# Designing a minibinder against a DUF4440 domain-containing protein

The target is a DUF4440 domain-containing protein from Sphingomonadales.

Target sequence: MKAFLPAAAFLAAAPLAAETPLPPEAAVTAAVDAFFTALRSEDRTALAREMDPRGMIYVHDRMNPATPRIMVIPVADHLARWARGTAMVDEVMRYDTVRVDGDMAQVWGPYRFISDGKTSHCGINSMSLVKGEGGWKVANTSFSMEVPERCAALGAPEVPAQ

Starting binder sequence: QKKLSKKELKALVKELMNNPSAAKSPDFDFSSFASAASSAASSSSDDEAALLKLLVQAIKDKDPEAVAVFAEKLTRNFGFDSDDDD

Predicted complex (target, then binder):
Amino acid sequence: MKAFLPAAAFLAAAPLAAETPLPPEAAVTAAVDAFFTALRSEDRTALAREMDPRGMIYVHDRMNPATPRIMVIPVADHLARWARGTAMVDEVMRYDTVRVDGDMAQVWGPYRFISDGKTSHCGINSMSLVKGEGGWKVANTSFSMEVPERCAALGAPEVPAQ
Amino acid sequence: QKKLSKKELKALVKELMNNPSAAKSPDFDFSSFASAASSAASSSSDDEAALLKLLVQAIKDKDPEAVAVFAEKLTRNFGFDSDDDD
């Protein structure tokens, strides 16, 4: 005969909610997470809140490996074009290196970019962040773009299973 | 709340380029600015309309550095820097 044990409800008092400052590296990775959350947002002005508009973007376009090119795009121009767009995208990144020195930081690692439910490209992100009055923002960036067949060799993260 | 003309909007954008902290003043009429910017955006190029939206959001967020950058781009790169015929 199996004894039926009553469910023991463990009532733990919730700790008083006090916002503890994150360690520097965790605050920086949280800001990069917020940047990707803004990238996914239907609010096309959300990305502008996570970036420093004084920054520059260097695109190392290797989609055609025989004719690689470098494009240089001011962040403010990117944000204006982004605000016009309607494409729903996703990006996942592995944070291989996180370095912090006061009000400056760097995050480096492989990424996968998804458009219309498909991997459109992979590459390496090199993201510089600055800390201002409103917190950490992504400022100068460099990233490479390579065809999806290169994603595994780059170590680009997979989209998590649902 | 006061209705801004397009000429008055252009003058405010130019002022914000030079003094972005003016947007944080309690005397700054955000509602009139946002309304005028929305009206101007509906008759503007896609790029100009996008910059107006970003400027309004930067003002709402009290981010004077973003205000300065977007106001400057509107003034330098689009019709906000000229006394054009209207």

All structures and binding effects described here are computed, and none has been measured.

Round 1. Binder K73 lies against target A76 and forms a salt bridge with target D77. What does the substitution K73->G do? Result: It is expected to hurt, so the starting binder remains the parent sequence. G73 makes no lasting contact with the target. The lost charge pair is a likely cause, and glycine may also loosen the binder's helix 5.

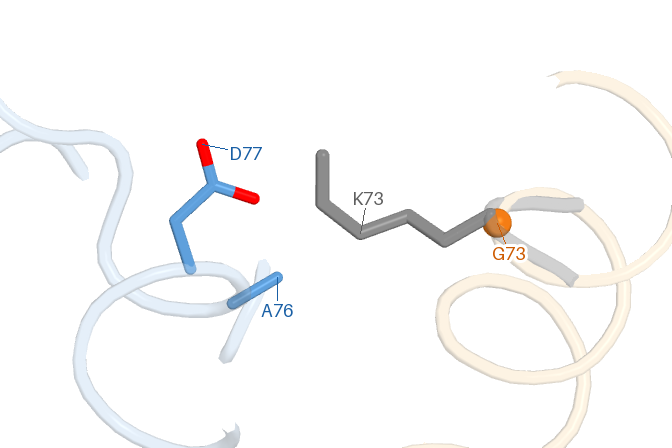
K73->G beside target A76 and D77, with the old side chain in gray, the new residue in orange and target residues in blue. Dashes in these pictures mark polar contacts in a single prediction; the text goes by what most predictions agree on, which may be fewer bonds.

Round 2. In binder helix 4, D46 rests on target R84 and Q57 on target T45. What follows from D46->F with Q57->R? Result: The prediction is about level, and neither is kept. F46 still meets R84, while R57 adds a hydrogen bond to T45 and a salt bridge to target D43. It also approaches the positive target R49, which may offset those additions.

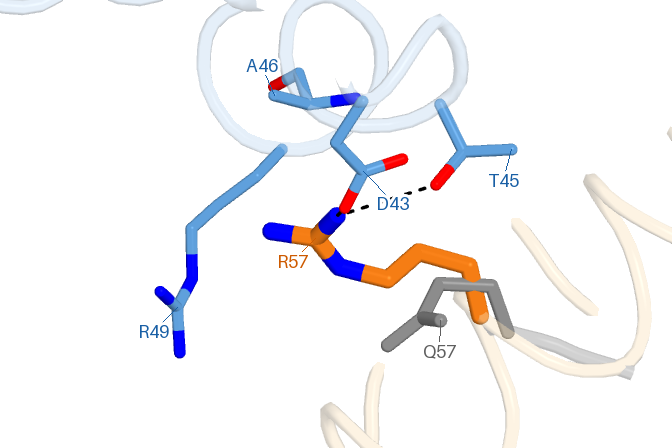
Q57->R among target D43, T45, A46 and R49.

Round 3. Binder F30, in helix 3, has no regular target partner, while D46 touches target R84. How do F30->Y and D46->S fare together? Result: The predicted effect is roughly neutral, and the parent stays. Y30 remains out of contact, S46 only grazes R84, and binder F70 leaves target A76. Aspartate at 46 appears dispensable here.

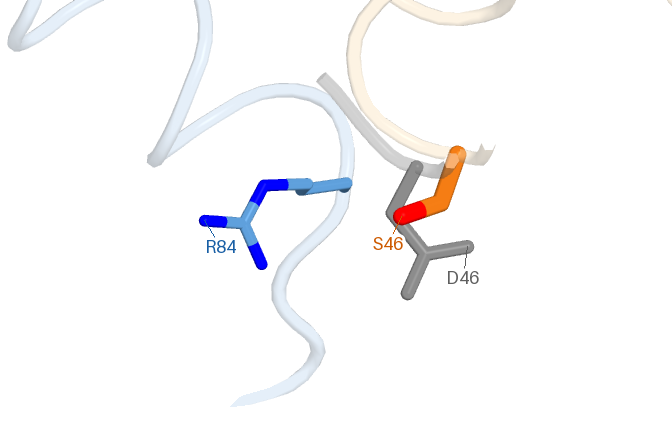
D46->S next to target R84.

Round 4. In binder helix 5, V69 and F70 both cover target P53, and F70 also reaches target A76. What happens with V69->E and F70->V? Result: There is a large predicted loss, and both are discarded. The binder can no longer be placed reliably on the target. Adding a charge and removing a ring probably disrupts a nonpolar patch, though the two effects cannot be separated.

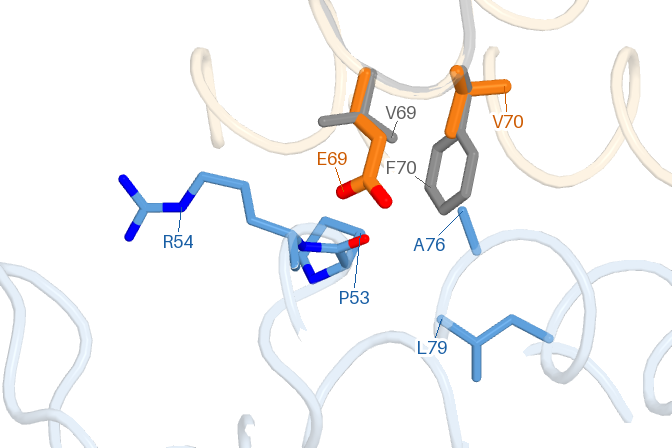
V69->E and F70->V laid onto the parent's pose, with target P53, R54, A76 and L79.

Round 5. Binder D63, in the loop between helices 4 and 5, forms a salt bridge with target K137. What is the effect of D63->Y? Result: The modelled interface improves greatly, and Y63 enters the parent sequence. The tyrosine lies against K137 and hydrogen-bonds to the backbone of target M51. Binder A66 also gains contact with target P53, while F70 leaves target A76. A ring with a polar tip probably fills this site better than a short acid.

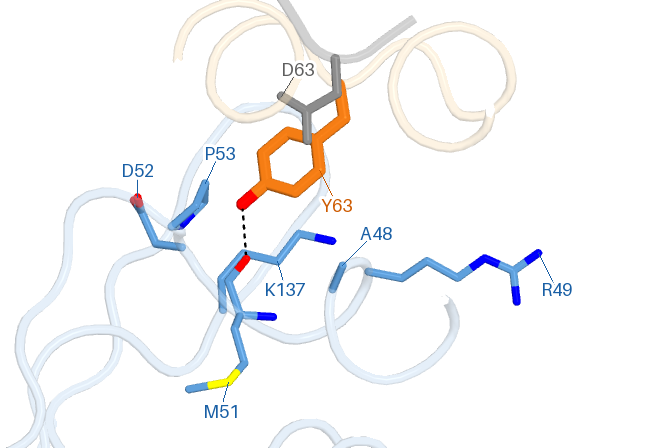
D63->Y with target M51, P53, K137 and their neighbours.

Round 6. Binder D61, in helix 4, now forms a salt bridge with target R49, while Y63 engages target M51 and K137. What comes of D61->S with Y63->D? Result: The pair comes out far behind in the prediction and is dropped. S61 hardly reaches R49, and D63 recovers its salt bridge but lacks the bond to M51. Undoing round 5 probably accounts for much of the loss.

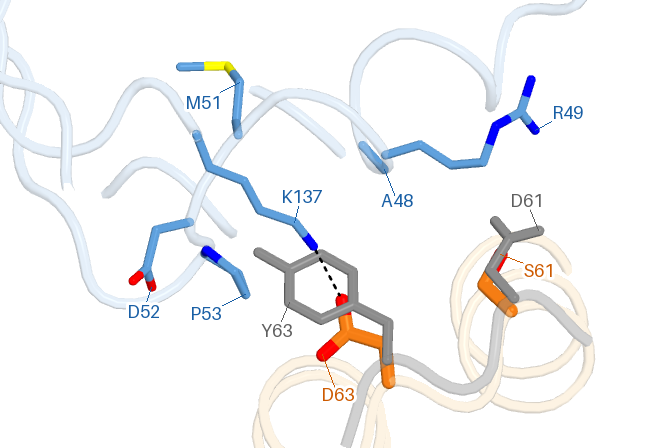
Y63->D and D61->S near target R49, M51 and K137.

Round 7. What if D61->E keeps an acid opposite target R49, while Y63->D again replaces the ring beside target M51 and K137? Result: The predicted effect is strongly negative, so the parent stands. E61 touches R49 without a salt bridge, and D63 pairs with K137. The missing tyrosine is again a likely cause, leaving the glutamate's own effect uncertain.

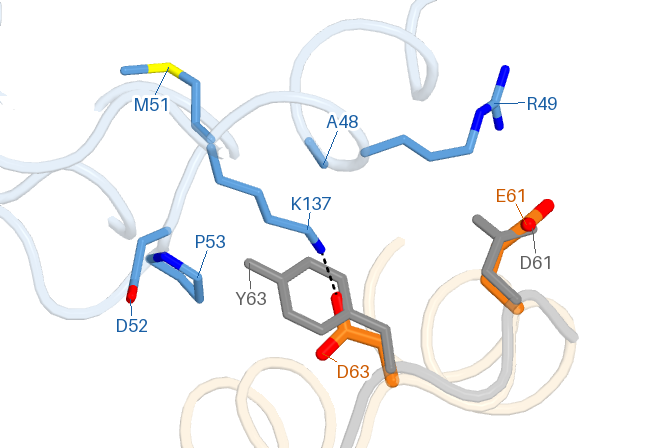
Y63->D and D61->E near target R49, M51 and K137.

Round 8. In the current parent, binder D46 only brushes target R84. How does D46->W fare? Result: This is a predicted loss, and D46 stays. W46 makes similarly faint contact with R84, so the contacts do not explain the outcome.

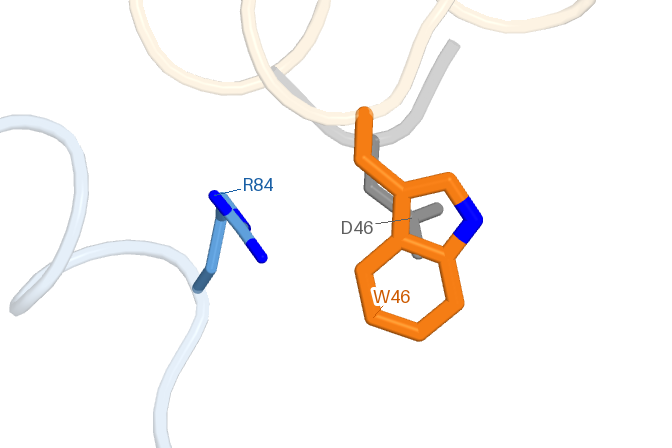
D46->W next to target R84.

Round 9. Binder Y63 meets target M51 and K137, and E65, in helix 5, leans on target R54. What do Y63->T and E65->Q do together? Result: The modelled interface deteriorates sharply, and neither is retained. Q65 adds a hydrogen bond to R54, but T63 holds no lasting contact. Threonine is probably too short to stand in for tyrosine.

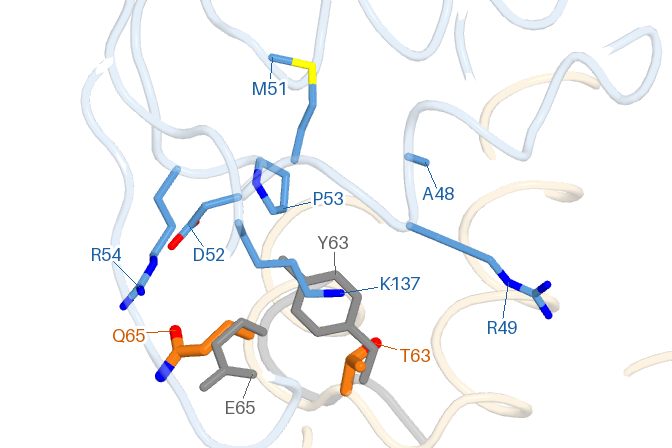
Y63->T and E65->Q near target M51, R54 and K137.

Round 10. Binder D61 pairs with target R49, and F70 sits against target A48 and P53. Where do D61->K and F70->L leave the design? Result: It falls far behind in the prediction, and the parent is kept. No reliable bound arrangement emerges. Repulsion between lysine and R49, loss of the aromatic ring, or both could be responsible.

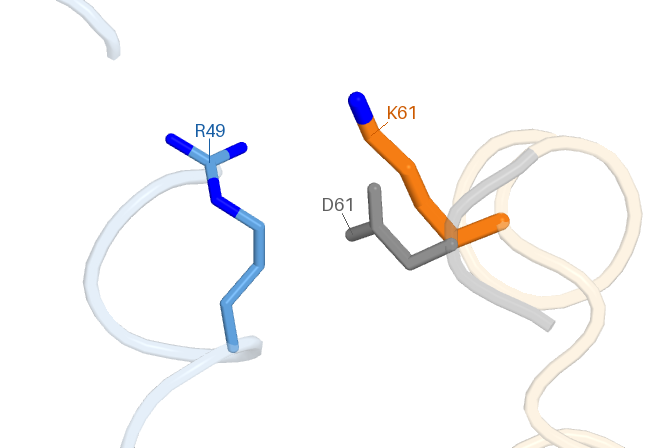
D61->K beside target R49.

Round 11. In binder helix 4, D47 forms a salt bridge with target R84, which binder A50 also touches. What happens with D47->T and A50->E? Result: They are expected to hurt badly and are set aside. T47 scarcely meets R84, and E50 contacts target A83 and R84 without restoring the bridge. The lost charge pair or the extra bulk at 50 may be to blame.

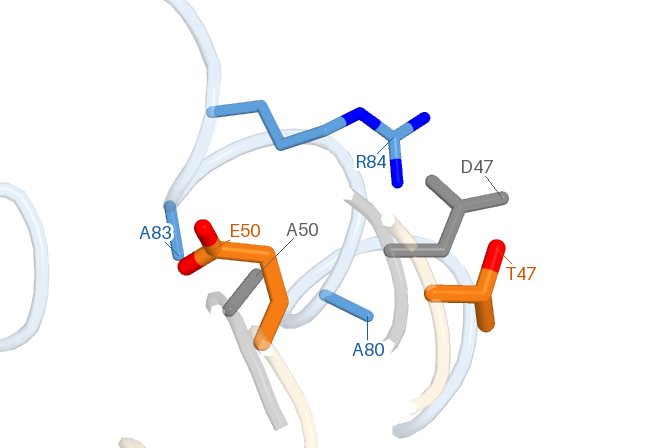
A50->E and D47->T with target A80, A83 and R84.

Round 12. Binder L51, in helix 4, rests on target A80. What does L51->I do? Result: The prediction hardly moves, and the parent keeps L51. Isoleucine touches the same alanine, suggesting that these similarly sized nonpolar side chains serve equally well.

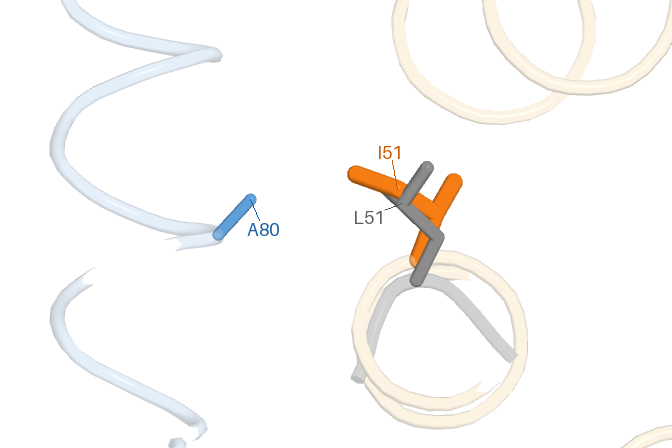
L51->I against target A80.

Round 13. Binder Y63 bonds to the backbone of target M51 and lies along target K137. What is the effect of Y63->L alone? Result: The predicted effect is negative, so Y63 stays. L63 touches target R49 instead, and binder A66 loses target P53. Nonpolar bulk alone apparently cannot replace the tyrosine's ring and hydroxyl.

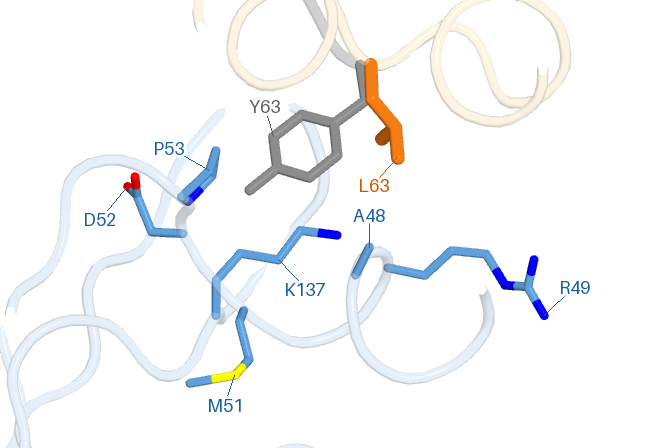
Y63->L near target R49, M51, P53 and K137.

Round 14. Binder K53, in helix 4, touches target T45, while F70 meets target A48 and P53. How do K53->R and F70->M fare? Result: The modelled interface deteriorates, and both are dropped. Binder R53 trades T45 for a hydrogen bond to the backbone of target A83, while M70 only skims target P53 and L79. Looser packing at 70 is a plausible cause, though it is not tested alone.

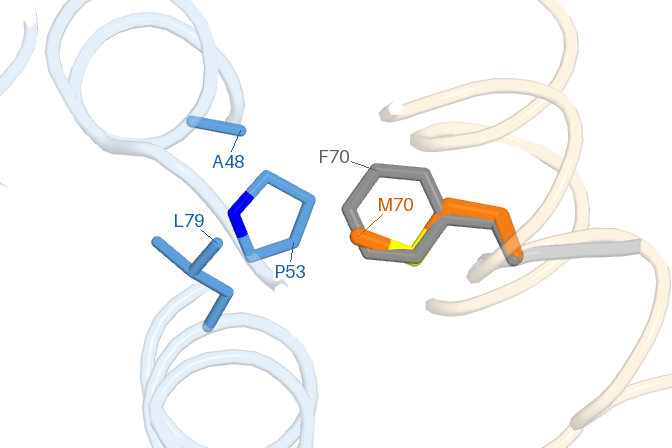
F70->M with target A48, P53 and L79.

Round 15. Binder L51 contacts target A80, and E65 contacts target R54. What follows from L51->F with E65->T? Result: There is a predicted gain, and both join the parent sequence. F51 spans target A76 and A80, while T65 stays against R54. Binder A50 gains target A80, F70 gains target L79, and K73 leaves A76. The ring may cover this alanine-rich helix more fully, and removing an acid near target D52 may ease repulsion, but neither substitution can be credited alone.

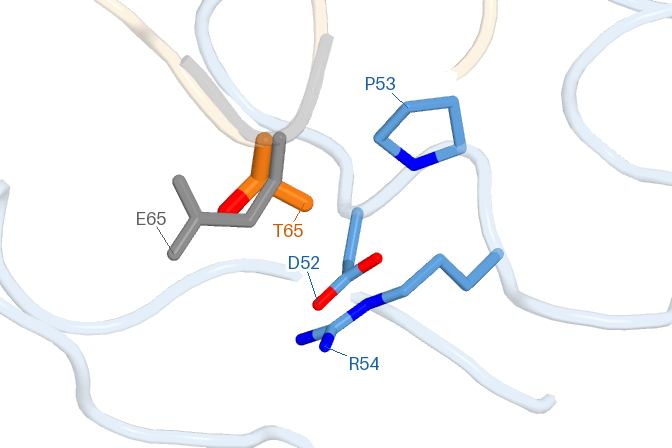
E65->T near target D52, P53 and R54.

Round 16. Binder S38, in helix 3, and N77, in helix 5, have no persistent target contacts. What do S38->E and N77->K do? Result: The modelled interface is essentially unchanged, and neither is adopted. The new side chains also stay off the target, which probably explains it.

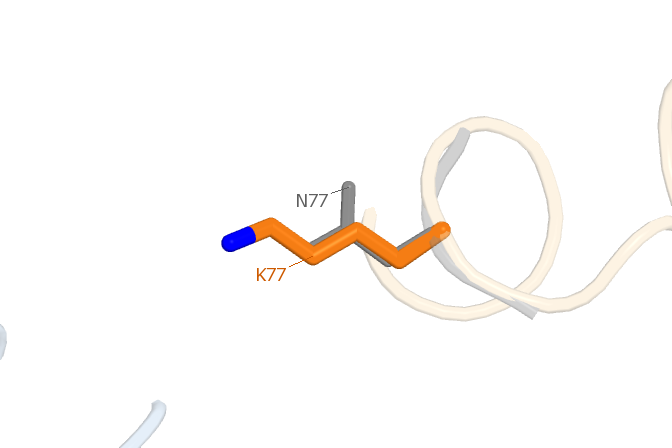
N77->K, with no target residue close enough to be drawn.

Round 17. Binder P64, at the start of helix 5, has no regular target partner. What comes of P64->S? Result: It about ties with the parent in the prediction, so P64 stays. S64 brushes target E133, apparently too lightly to matter.

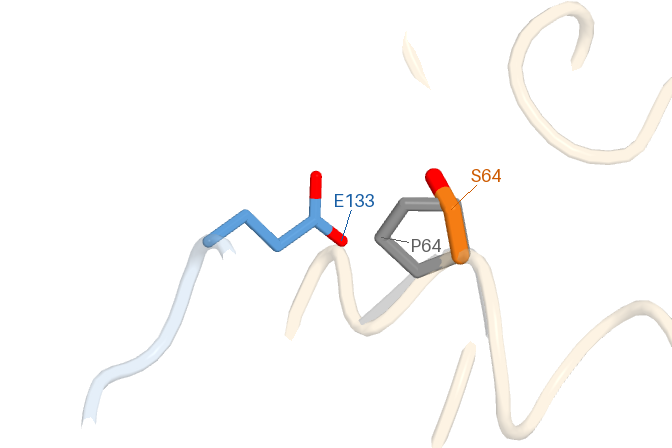
P64->S near target E133.

The best design overall comes from round 15. It carries D63->Y, L51->F and E65->T, has a confidently modelled interface, and comes out far ahead of the start in the prediction.

Final binder sequence: QKKLSKKELKALVKELMNNPSAAKSPDFDFSSFASAASSAASSSSDDEAAFLKLLVQAIKDKYPTAVAVFAEKLTRNFGFDSDDDD

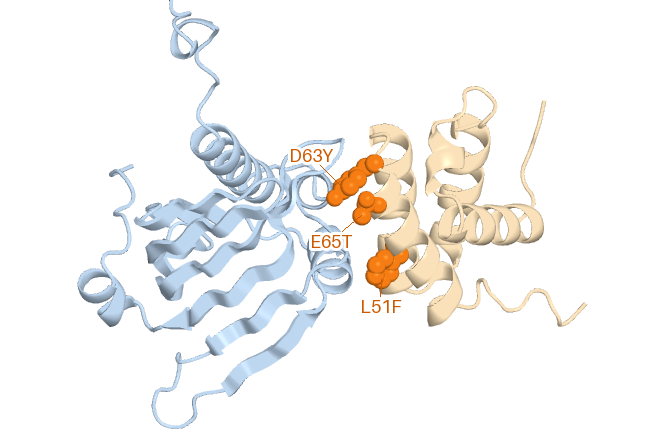
The final complex, with the target in pale blue, the binder in pale orange and side chains that differ from the start as orange spheres.

Against this target, the predictions most clearly favor tyrosine at binder position 63, where it reaches the backbone of target M51 and lies against K137. They also favor a nonpolar centre: binder A50, F51 and the untested L54 cover the target helix around A80, while binder V69 and F70 cover target P53. Around that centre they favor complementary charges, with binder D47, D61 and K73 facing target R84, R49 and D77, respectively. Of these three, only K73 is tested alone.

The predictions argue against aspartate or leucine at binder position 63, glycine at 73 and tryptophan at 46. Paired substitutions also caution against removing the ring at 70, placing acids at 50 or 69, and giving up the aspartates at 47 and 61. An added hydrogen bond elsewhere is not expected to make up for losing these contacts.